# Design review: a nanobody against a Bdellovibrio DNA repair protein

The starting design is a 118-residue nanobody that rests all three CDR loops on a patch of helices and loops in its target, a DNA repair protein from an unclassified Bdellovibrio. The target sequence may represent a single domain.

Target: MVRTSILKTNVKSHYVIDSAEKVFQLLNPNYNAYAEEFWGVYLTHQMELIKMSMVHKGTLNSCKIHPRDLFREAVHANAFALIIAHNHTSQNVEPSLEDIRITKKLLKCAKLLEIPILDHVIYTKEKYFSFGEAKLF

Starting nanobody: QVQLQESGGGLVQPGGSLRLSCAASGSNFRFLIIGWYRQVPGKERELVATIAPDGEADFADSARGRFTISRGNAKNTVYLQMNNLKPEDTAVYYCWSEYVLREGDETWGQGTQVTVSS

Backbone model:
């Protein structure tokens, strides 16, 4: 039986994620300048961080980002909601067409599973773009 | 706020062609699905064609094979090329848009009349 001690450790942080800036602060210390990383940030109904998980590393492609990987972690954590995030290795935080395609696919899955994705945050070392702040959700 | 401006409507003979244009104002064109609906008086608006930011197009059965839709990203404009027009294509054509990630957030143009008659 696999223990869930890692999940309990993350919950003990009691870190409230109520803005894109907090997602940026959470992920930016481990910014990877050499490869794109796609993260799930899993939350309670009070917006407290349960855990974060890297679900893909490498060039982002809608065919390689599988909803199963993202939502498996949400189900195991009993997450109320999640935020998705990924870095760009350039200094540009504007979403690409592929970023939009991936986001659309995952939002459809979130709707069916009733585990909402609250935002998509794209970040670099110094700044971020939030789909929520841009009113694209 | 997205604003849509149609142009290119008019009178054409059966078998003729028209090209409709829809210019979208604002910096968010890249996030829009844009398309065309048409309306005959006394009937509901019906879909004609749509095009997504990546160029994927969908057509109603009545338009498939005769109409094409394209996207000029440099001009923030979507084009509907209508060929082999028939009298039943007579309608007011409305440009329509929706944010690709936000279903139900629609914007409509004011419409342009297309009349197909001899």
């Amino acid at each position: 039986m696999v223990r869930t001690s890692i999940l309990k450790t993350n919950v003990k942080s009691h870190y409230v994620i109520d803005s894109a800036e907090k997602v940026f602060q959470l992920l930016n210390p481990n910014y990877n300048a050499y490869a794109e990383e796609f993260w799930g940030v899993y939350l309670t109904h009070q917006m407290e961080l349960i855990k974060m998980s890297m679900v893909h590393k490498g060039t982002l492609n809608s065919c390689k980002i599988h909803p199963r990987d993202l939502f498996r972690e949400a189900v195991h954590a009993n997450a109320f909601a999640l935020i998705i995030a990924h870095n760009h290795t350039s200094q540009n935080v504007e979403p690409s067409l592929e970023d939009i395609r991936i986001t659309k696919k995952l939002l459809k899955c979130a709707k069916l599973l009733e585990i909402p994705i609250l935002d998509h945050v794209i970040y670099t070392k110094e700044k971020y773009f939030s789909f929520g702040e841009a009113k694209l959700f | 706020q997205v604003q849509l401006q149609e142009s290119g409507g008019g009178l054409v003979q059966p078998g003729g062609s028209l090209r409709l244009s829809c210019a979208a104002s604002g910096s968010n064109f890249r996030f829009l699905i844009i398309g065309w609906y048409r309306q005959v008086p006394g009937k509901e608006r019906e879909l004609v064609a749509t095009i997504a930011p990546d160029g994927e197009a969908d057509f109603a059965d009545s338009a498939r094979g005769r109409f094409t839709i394209s996207r000029g990203n440099a001009k923030n404009t979507v084009y509907l090329q209508m060929n082999n027009l028939k009298p039943e294509d007579t309608a007011v054509y409305y440009c329509w848009s929706e944010y690709v990630l936000r279903e139900g957030d629609e914007t409509w143009g004011q419409g342009t009349q297309v009349t197909v008659s001899s």

Numbering runs sequentially along each chain, not by an antibody scheme. Every structure and outcome here is computed, and none has been confirmed by experiment.

In CDR1, Arg30 pairs with target Glu94, and Phe31 lies on a hydrophobic patch. In CDR2, Asp54 pairs with target Arg101. From CDR3, Tyr99, Leu101 and Arg102 meet the target's C-terminal end, with Leu101 also reaching a helix.

## 1. Positions 54 and 99

The first mutant has isoleucine in place of Asp54, which forms a salt bridge with target Arg101, and serine in place of Tyr99, which packs against target Leu136. Modeling suggests that the binder loses much of its affinity. No reliable pose emerges, but removing both a charge pair and an aromatic contact is a plausible cause.

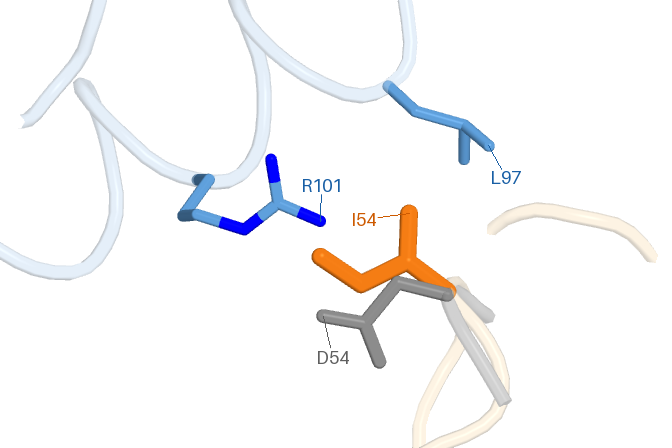
Isoleucine in place of Asp54, overlaid on the earlier pose near target Leu97 and Arg101, with the old side chain gray, the new one orange and target residues blue. The close-ups each come from a single predicted structure, whose polar contacts are dashed; some don't hold up in repeat predictions, and the text doesn't count them.

## 2. Positions 31 and 101

Glutamine replaces Phe31, which covers target Pro95, Ile100 and Leu136. Valine replaces Leu101, which contacts target Thr103, Lys104, Leu107, Phe131 and Phe137. When these enter the running best, predicted binding declines. The placement is uncertain, though a polar amide and a shorter branch probably cover these largely nonpolar surfaces less well.

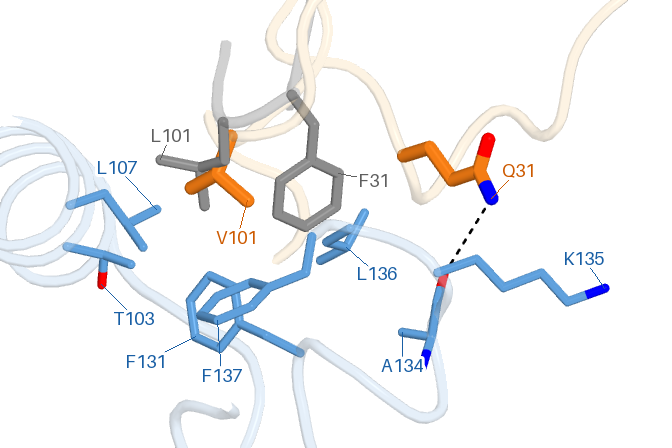
Valine in place of Leu101 and glutamine in place of Phe31, with target residues including Leu107, Phe131 and Leu136.

## 3. Positions 31 and 102

Isoleucine replaces Phe31 on the hydrophobic patch. Glycine replaces Arg102, which hydrogen-bonds to the backbone of target Lys135 and Phe137 and lies against Leu136 and Phe137. The binder ends up binding worse in the model, with no dependable pose. Isoleucine may be a poor substitute for a flat ring, or glycine may loosen CDR3.

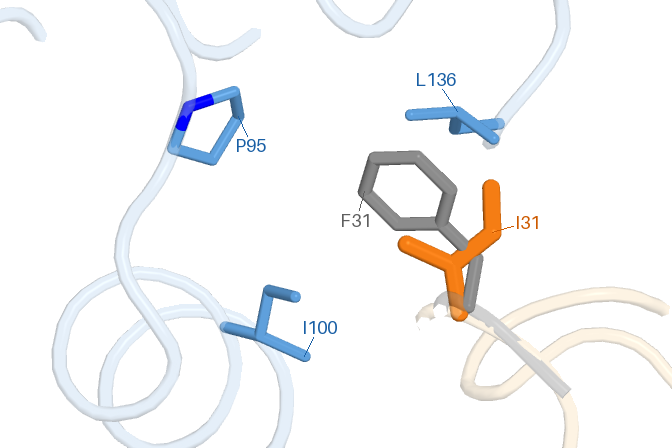
Isoleucine in place of Phe31, overlaid on the earlier pose beside target Pro95, Ile100 and Leu136.

## 4. Positions 31 and 53

This mutant puts leucine in place of Phe31, on the same patch, and phenylalanine in place of Pro53, which only grazes target Leu97. Modeling suggests a loss of affinity. The pose is unresolved and neither mutation is tested alone, but the loss of the Phe31 ring is a recurring suspect.

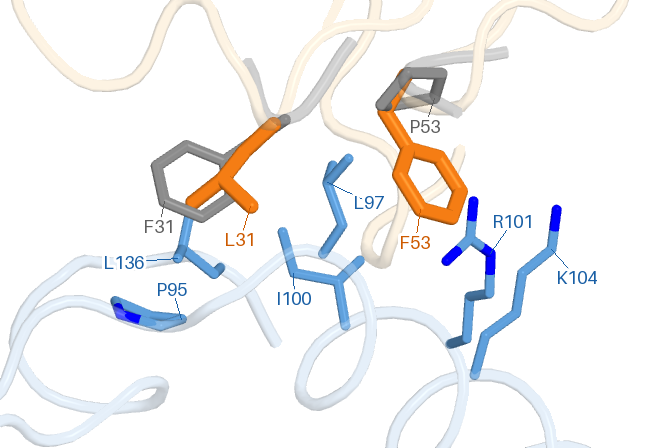
Leucine in place of Phe31 and phenylalanine in place of Pro53, with target residues including Pro95, Leu97 and Ile100.

## 5. Positions 31, 33 and 101

Tryptophan replaces Phe31, tyrosine replaces Ile33 and glutamate replaces Leu101. Phe31 and Leu101 make hydrophobic contacts, while Ile33 has no stable partner. With these introduced, predicted binding falls sharply, and the binder finds no clear position. Burying a carboxylate near target Leu107 and Phe131 would be costly, and the larger rings may add crowding.

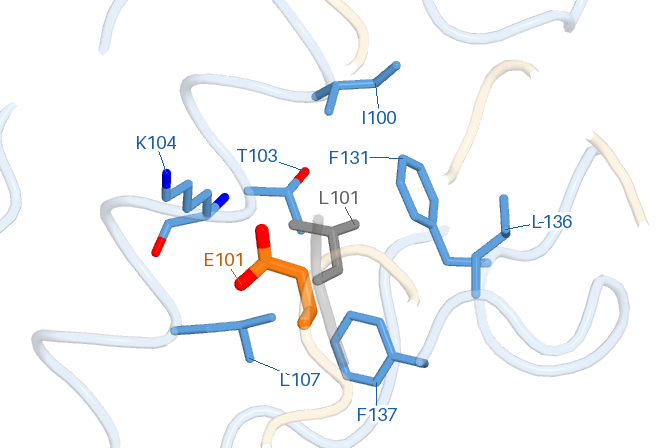
Glutamate in place of Leu101, with target residues including Lys104, Leu107 and Phe131.

## 6. Positions 30 and 102

Glycine replaces Arg30, which pairs with target Glu94 and hydrogen-bonds to the Pro95 backbone. Histidine replaces Arg102, which holds the target's C-terminal backbone. The binder is expected to bind worse. Without a trustworthy pose, lost polar contacts are only a likely explanation, and the two arginines' shares cannot be separated.

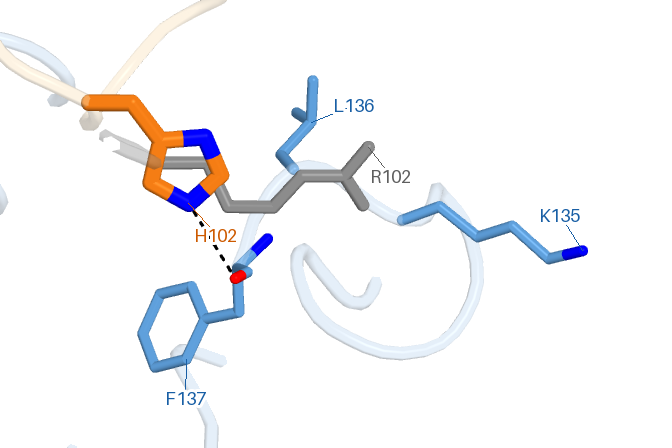
Histidine in place of Arg102, beside target Lys135, Leu136 and Phe137.

## 7. Positions 31 and 99

Here tryptophan stands in place of Phe31 and threonine in place of Tyr99, two residues that both touch target Leu136. Modeling suggests weaker binding and gives no firm pose. Enlarging one ring while removing the other may spoil their fit around that leucine.

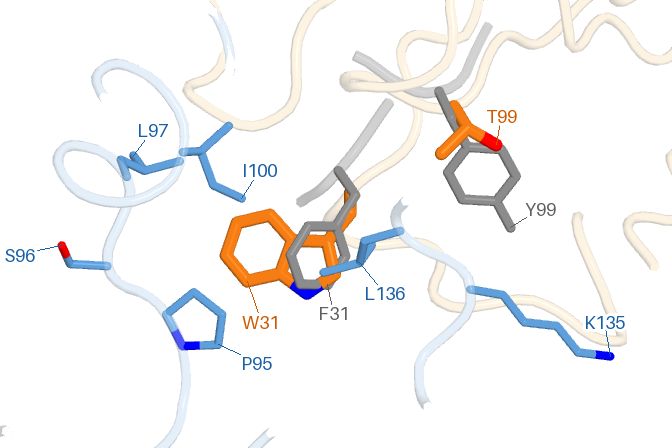
Tryptophan in place of Phe31 and threonine in place of Tyr99, with target residues including Pro95, Ile100 and Leu136.

## 8. Positions 52 and 53

Leucine replaces Ala52, which has no lasting target contact, and isoleucine replaces Pro53, which brushes target Leu97. When these are introduced, predicted binding improves, and this mutant becomes the running best.

Ile53 packs against target Leu97 and Ile100, while Leu52 makes no regular contact. Binder Asp54 now also touches target Leu97, and binder Asn28 hydrogen-bonds to the backbone of target Ala134. Fuller coverage of the hydrophobic helix face probably helps, though Leu52 could contribute by reshaping the loop.

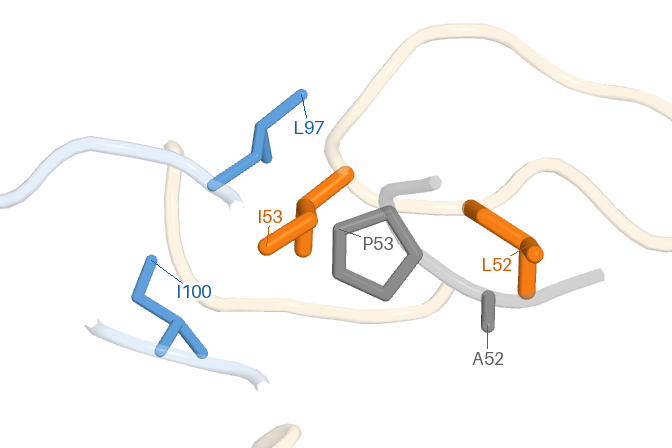
Isoleucine in place of Pro53 and leucine in place of Ala52, near target Leu97 and Ile100.

## 9. Positions 54 and 102

Glutamate replaces Asp54, which touches target Leu97 and pairs with Arg101. Serine replaces Arg102 at the target's C-terminus. The binder ends up binding far worse in the prediction, without a convincing pose. Glutamate keeps the charge, so its extra length may be the difficulty, but the lost arginine contacts could also matter.

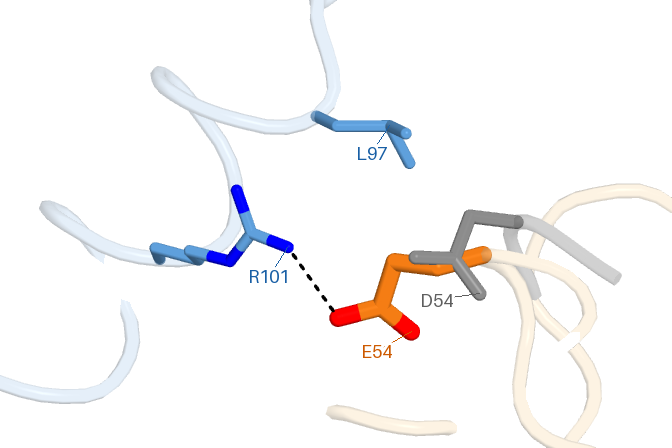
Glutamate in place of Asp54, beside target Leu97 and Arg101.

## 10. Positions 28, 33 and 34

Isoleucine replaces Asn28, which bonds to the target Ala134 backbone and touches Leu136. Aspartate replaces Ile33 and methionine replaces Ile34, neither of which has a consistent partner. Modeling suggests that the binder gains affinity, and all three mutations carry forward.

Asp33 forms a salt bridge with target Lys104, while Ile28 and Met34 make no stable contact. Binder Tyr99 gains a hydrogen bond to the target Leu136 backbone. Binder Leu101 lets go of target Phe137, and Arg102 loses its bond to target Lys135 and its close packing on Leu136. The new charge pair plausibly outweighs these losses, although it is not tested alone.

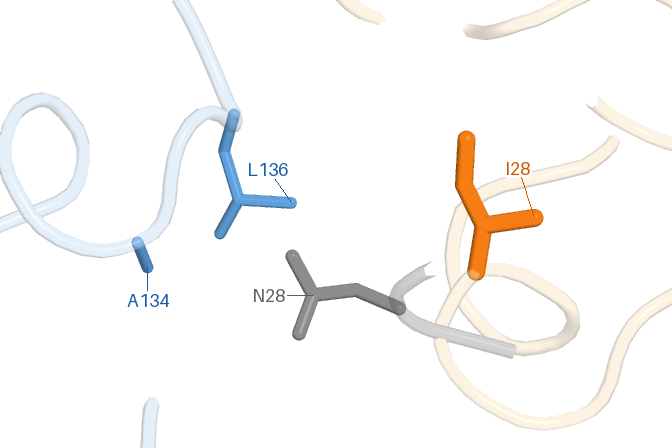
Isoleucine in place of Asn28, near target Ala134 and Leu136.

## 11. Positions 53 and 99

Proline returns in place of Ile53, which lies on target Leu97 and Ile100. Aspartate replaces Tyr99, which bonds to the target Leu136 backbone. With these in the running best, predicted binding drops steeply. No pose is well supported, but the mutant probably sacrifices helix packing while bringing a charge close to a leucine.

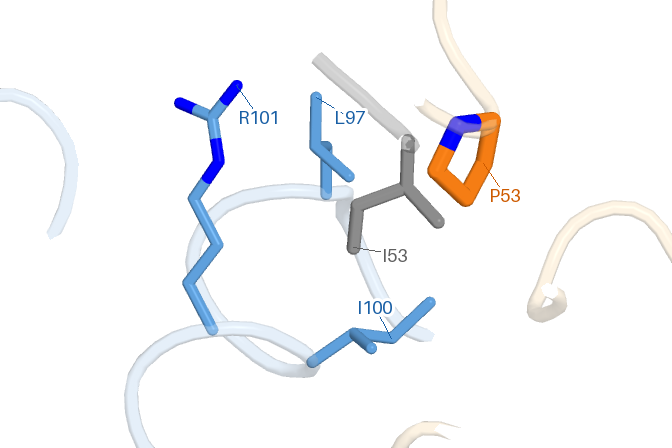
Proline in place of Ile53, with target Leu97, Ile100 and Arg101.

## 12. Positions 53, 54 and 57

Aspartate replaces Ile53 on the helix face, asparagine replaces Asp54 opposite target Arg101, and threonine replaces Ala57, which has no regular contact. The binder is expected to bind much worse, and its placement is unclear. Shifting the negative charge by one position likely sets it against hydrophobic residues and forfeits the original salt bridge.

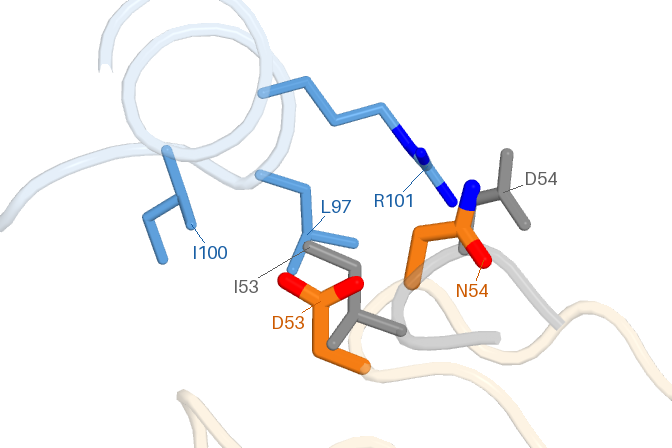
Aspartate in place of Ile53 and asparagine in place of Asp54, with target Leu97, Ile100 and Arg101.

## 13. Positions 53 and 103

Phenylalanine replaces Ile53, which contacts target Leu97 and Ile100. Aspartate replaces Glu103, which skims target Lys108 and Lys111. Modeling suggests a gain in affinity, making this the running best.

Phe53 keeps both contacts and adds target Arg101, while Asp103 stays marginal. The broader ring is the likelier contributor. Phe53 also appears in mutant 4, where the accompanying loss of Phe31, or the different background, may mask its value.

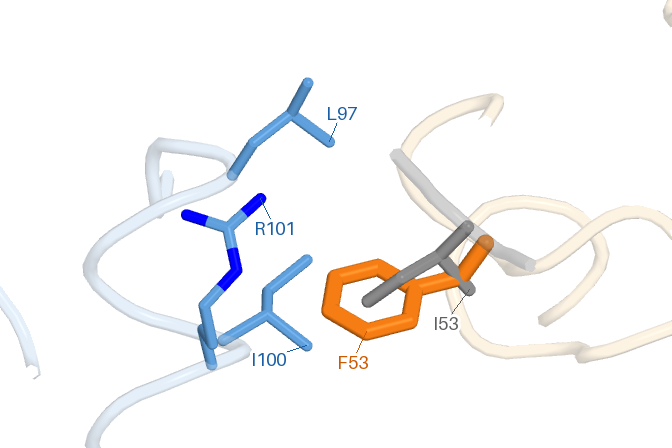
Phenylalanine in place of Ile53, with target Leu97, Ile100 and Arg101.

## 14. Positions 102 and 103

Serine replaces Arg102, now only lightly touching target Leu136 and Phe137. Glutamate returns in place of Asp103, at the fringe of target Lys108 and Lys111. Predicted binding holds about steady, and the running best is unchanged.

Ser102 has no persistent contact, and Glu103 leans on target Lys108. Both positions seem peripheral in this background, although opposing effects could cancel.

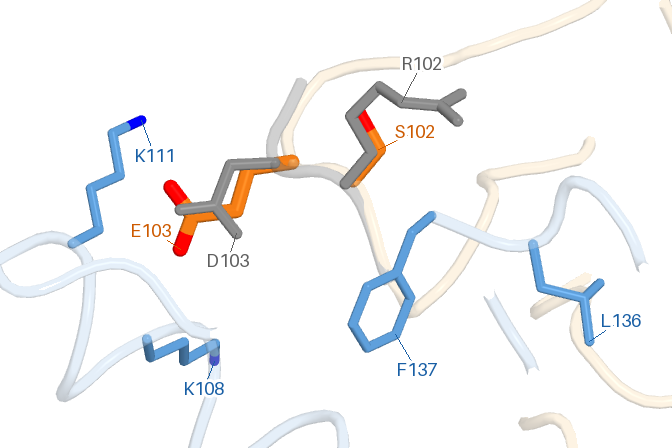
Glutamate in place of Asp103 and serine in place of Arg102, with target Lys108, Lys111, Leu136 and Phe137.

## 15. Positions 101 and 103

Valine replaces Leu101, which sits against target Thr103, Lys104, Leu107 and Phe131. Asparagine replaces Asp103, loosely beside target Lys108 and Lys111. The binder ends up binding far worse in the model.

Val101 keeps target Thr103 and Leu107 and picks up Leu136, but loses Lys104 and Phe131. Asn103 has no stable contact, and binder Tyr99 loses its hydrogen bond. New contacts from binder Phe31 to target Pro95 and binder Val100 to target Ile100 evidently do not compensate. Valine is probably too short for this site, consistent with mutant 2, though the lost charge may contribute.

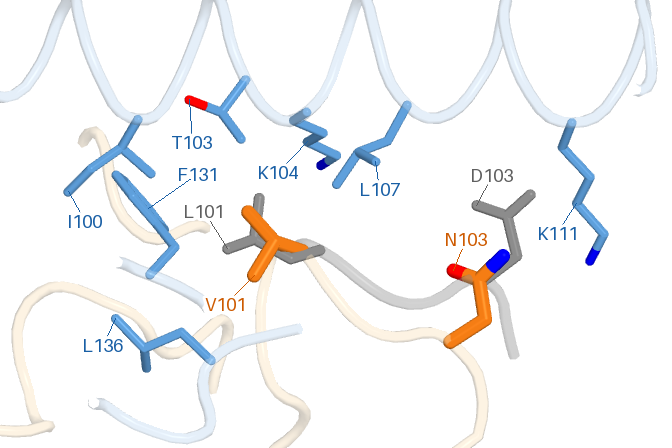
Valine in place of Leu101 and asparagine in place of Asp103, with target residues including Lys104, Leu107 and Phe131.

## The final design

Mutant 13 is the best overall, differing from the start by Ile28, Asp33, Met34, Leu52, Phe53 and Asp103. Its predicted binding is far better than the starting design's, with moderate confidence in the interface.

Final nanobody: QVQLQESGGGLVQPGGSLRLSCAASGSIFRFLDMGWYRQVPGKERELVATILFDGEADFADSARGRFTISRGNAKNTVYLQMNNLKPEDTAVYYCWSEYVLRDGDETWGQGTQVTVSS

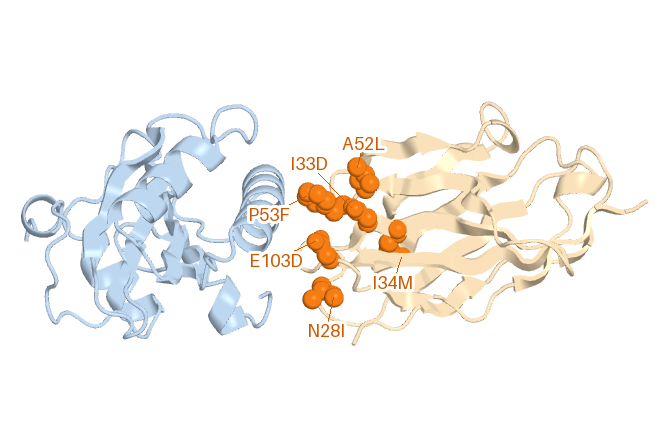
The final complex, with the target pale blue, the binder pale orange and side chains that differ from the start as orange spheres.

## What this target wants

The predictions favor hydrophobic coverage flanked by acidic side chains. Binder Phe31 covers target Ile100 and Leu136, and Phe53 covers target Leu97, Ile100 and Arg101. Binder Leu101 reaches target Thr103, Lys104, Leu107 and Phe131, while Tyr99 both packs against and hydrogen-bonds to target Leu136. Binder Asp33 and Asp54 pair with target Lys104 and Arg101, respectively. Binder Arg30, bonded to the target Pro95 backbone, and Val100, against target Lys104, complete the interface.

The predictions disfavor replacing Phe31, Asp54 or Tyr99, shortening Leu101, or putting an acid at binder position 53 or 101. Binder positions 102 and 103 appear more tolerant in the final background. Because every mutant combines mutations, these preferences are inferences from recurring patterns.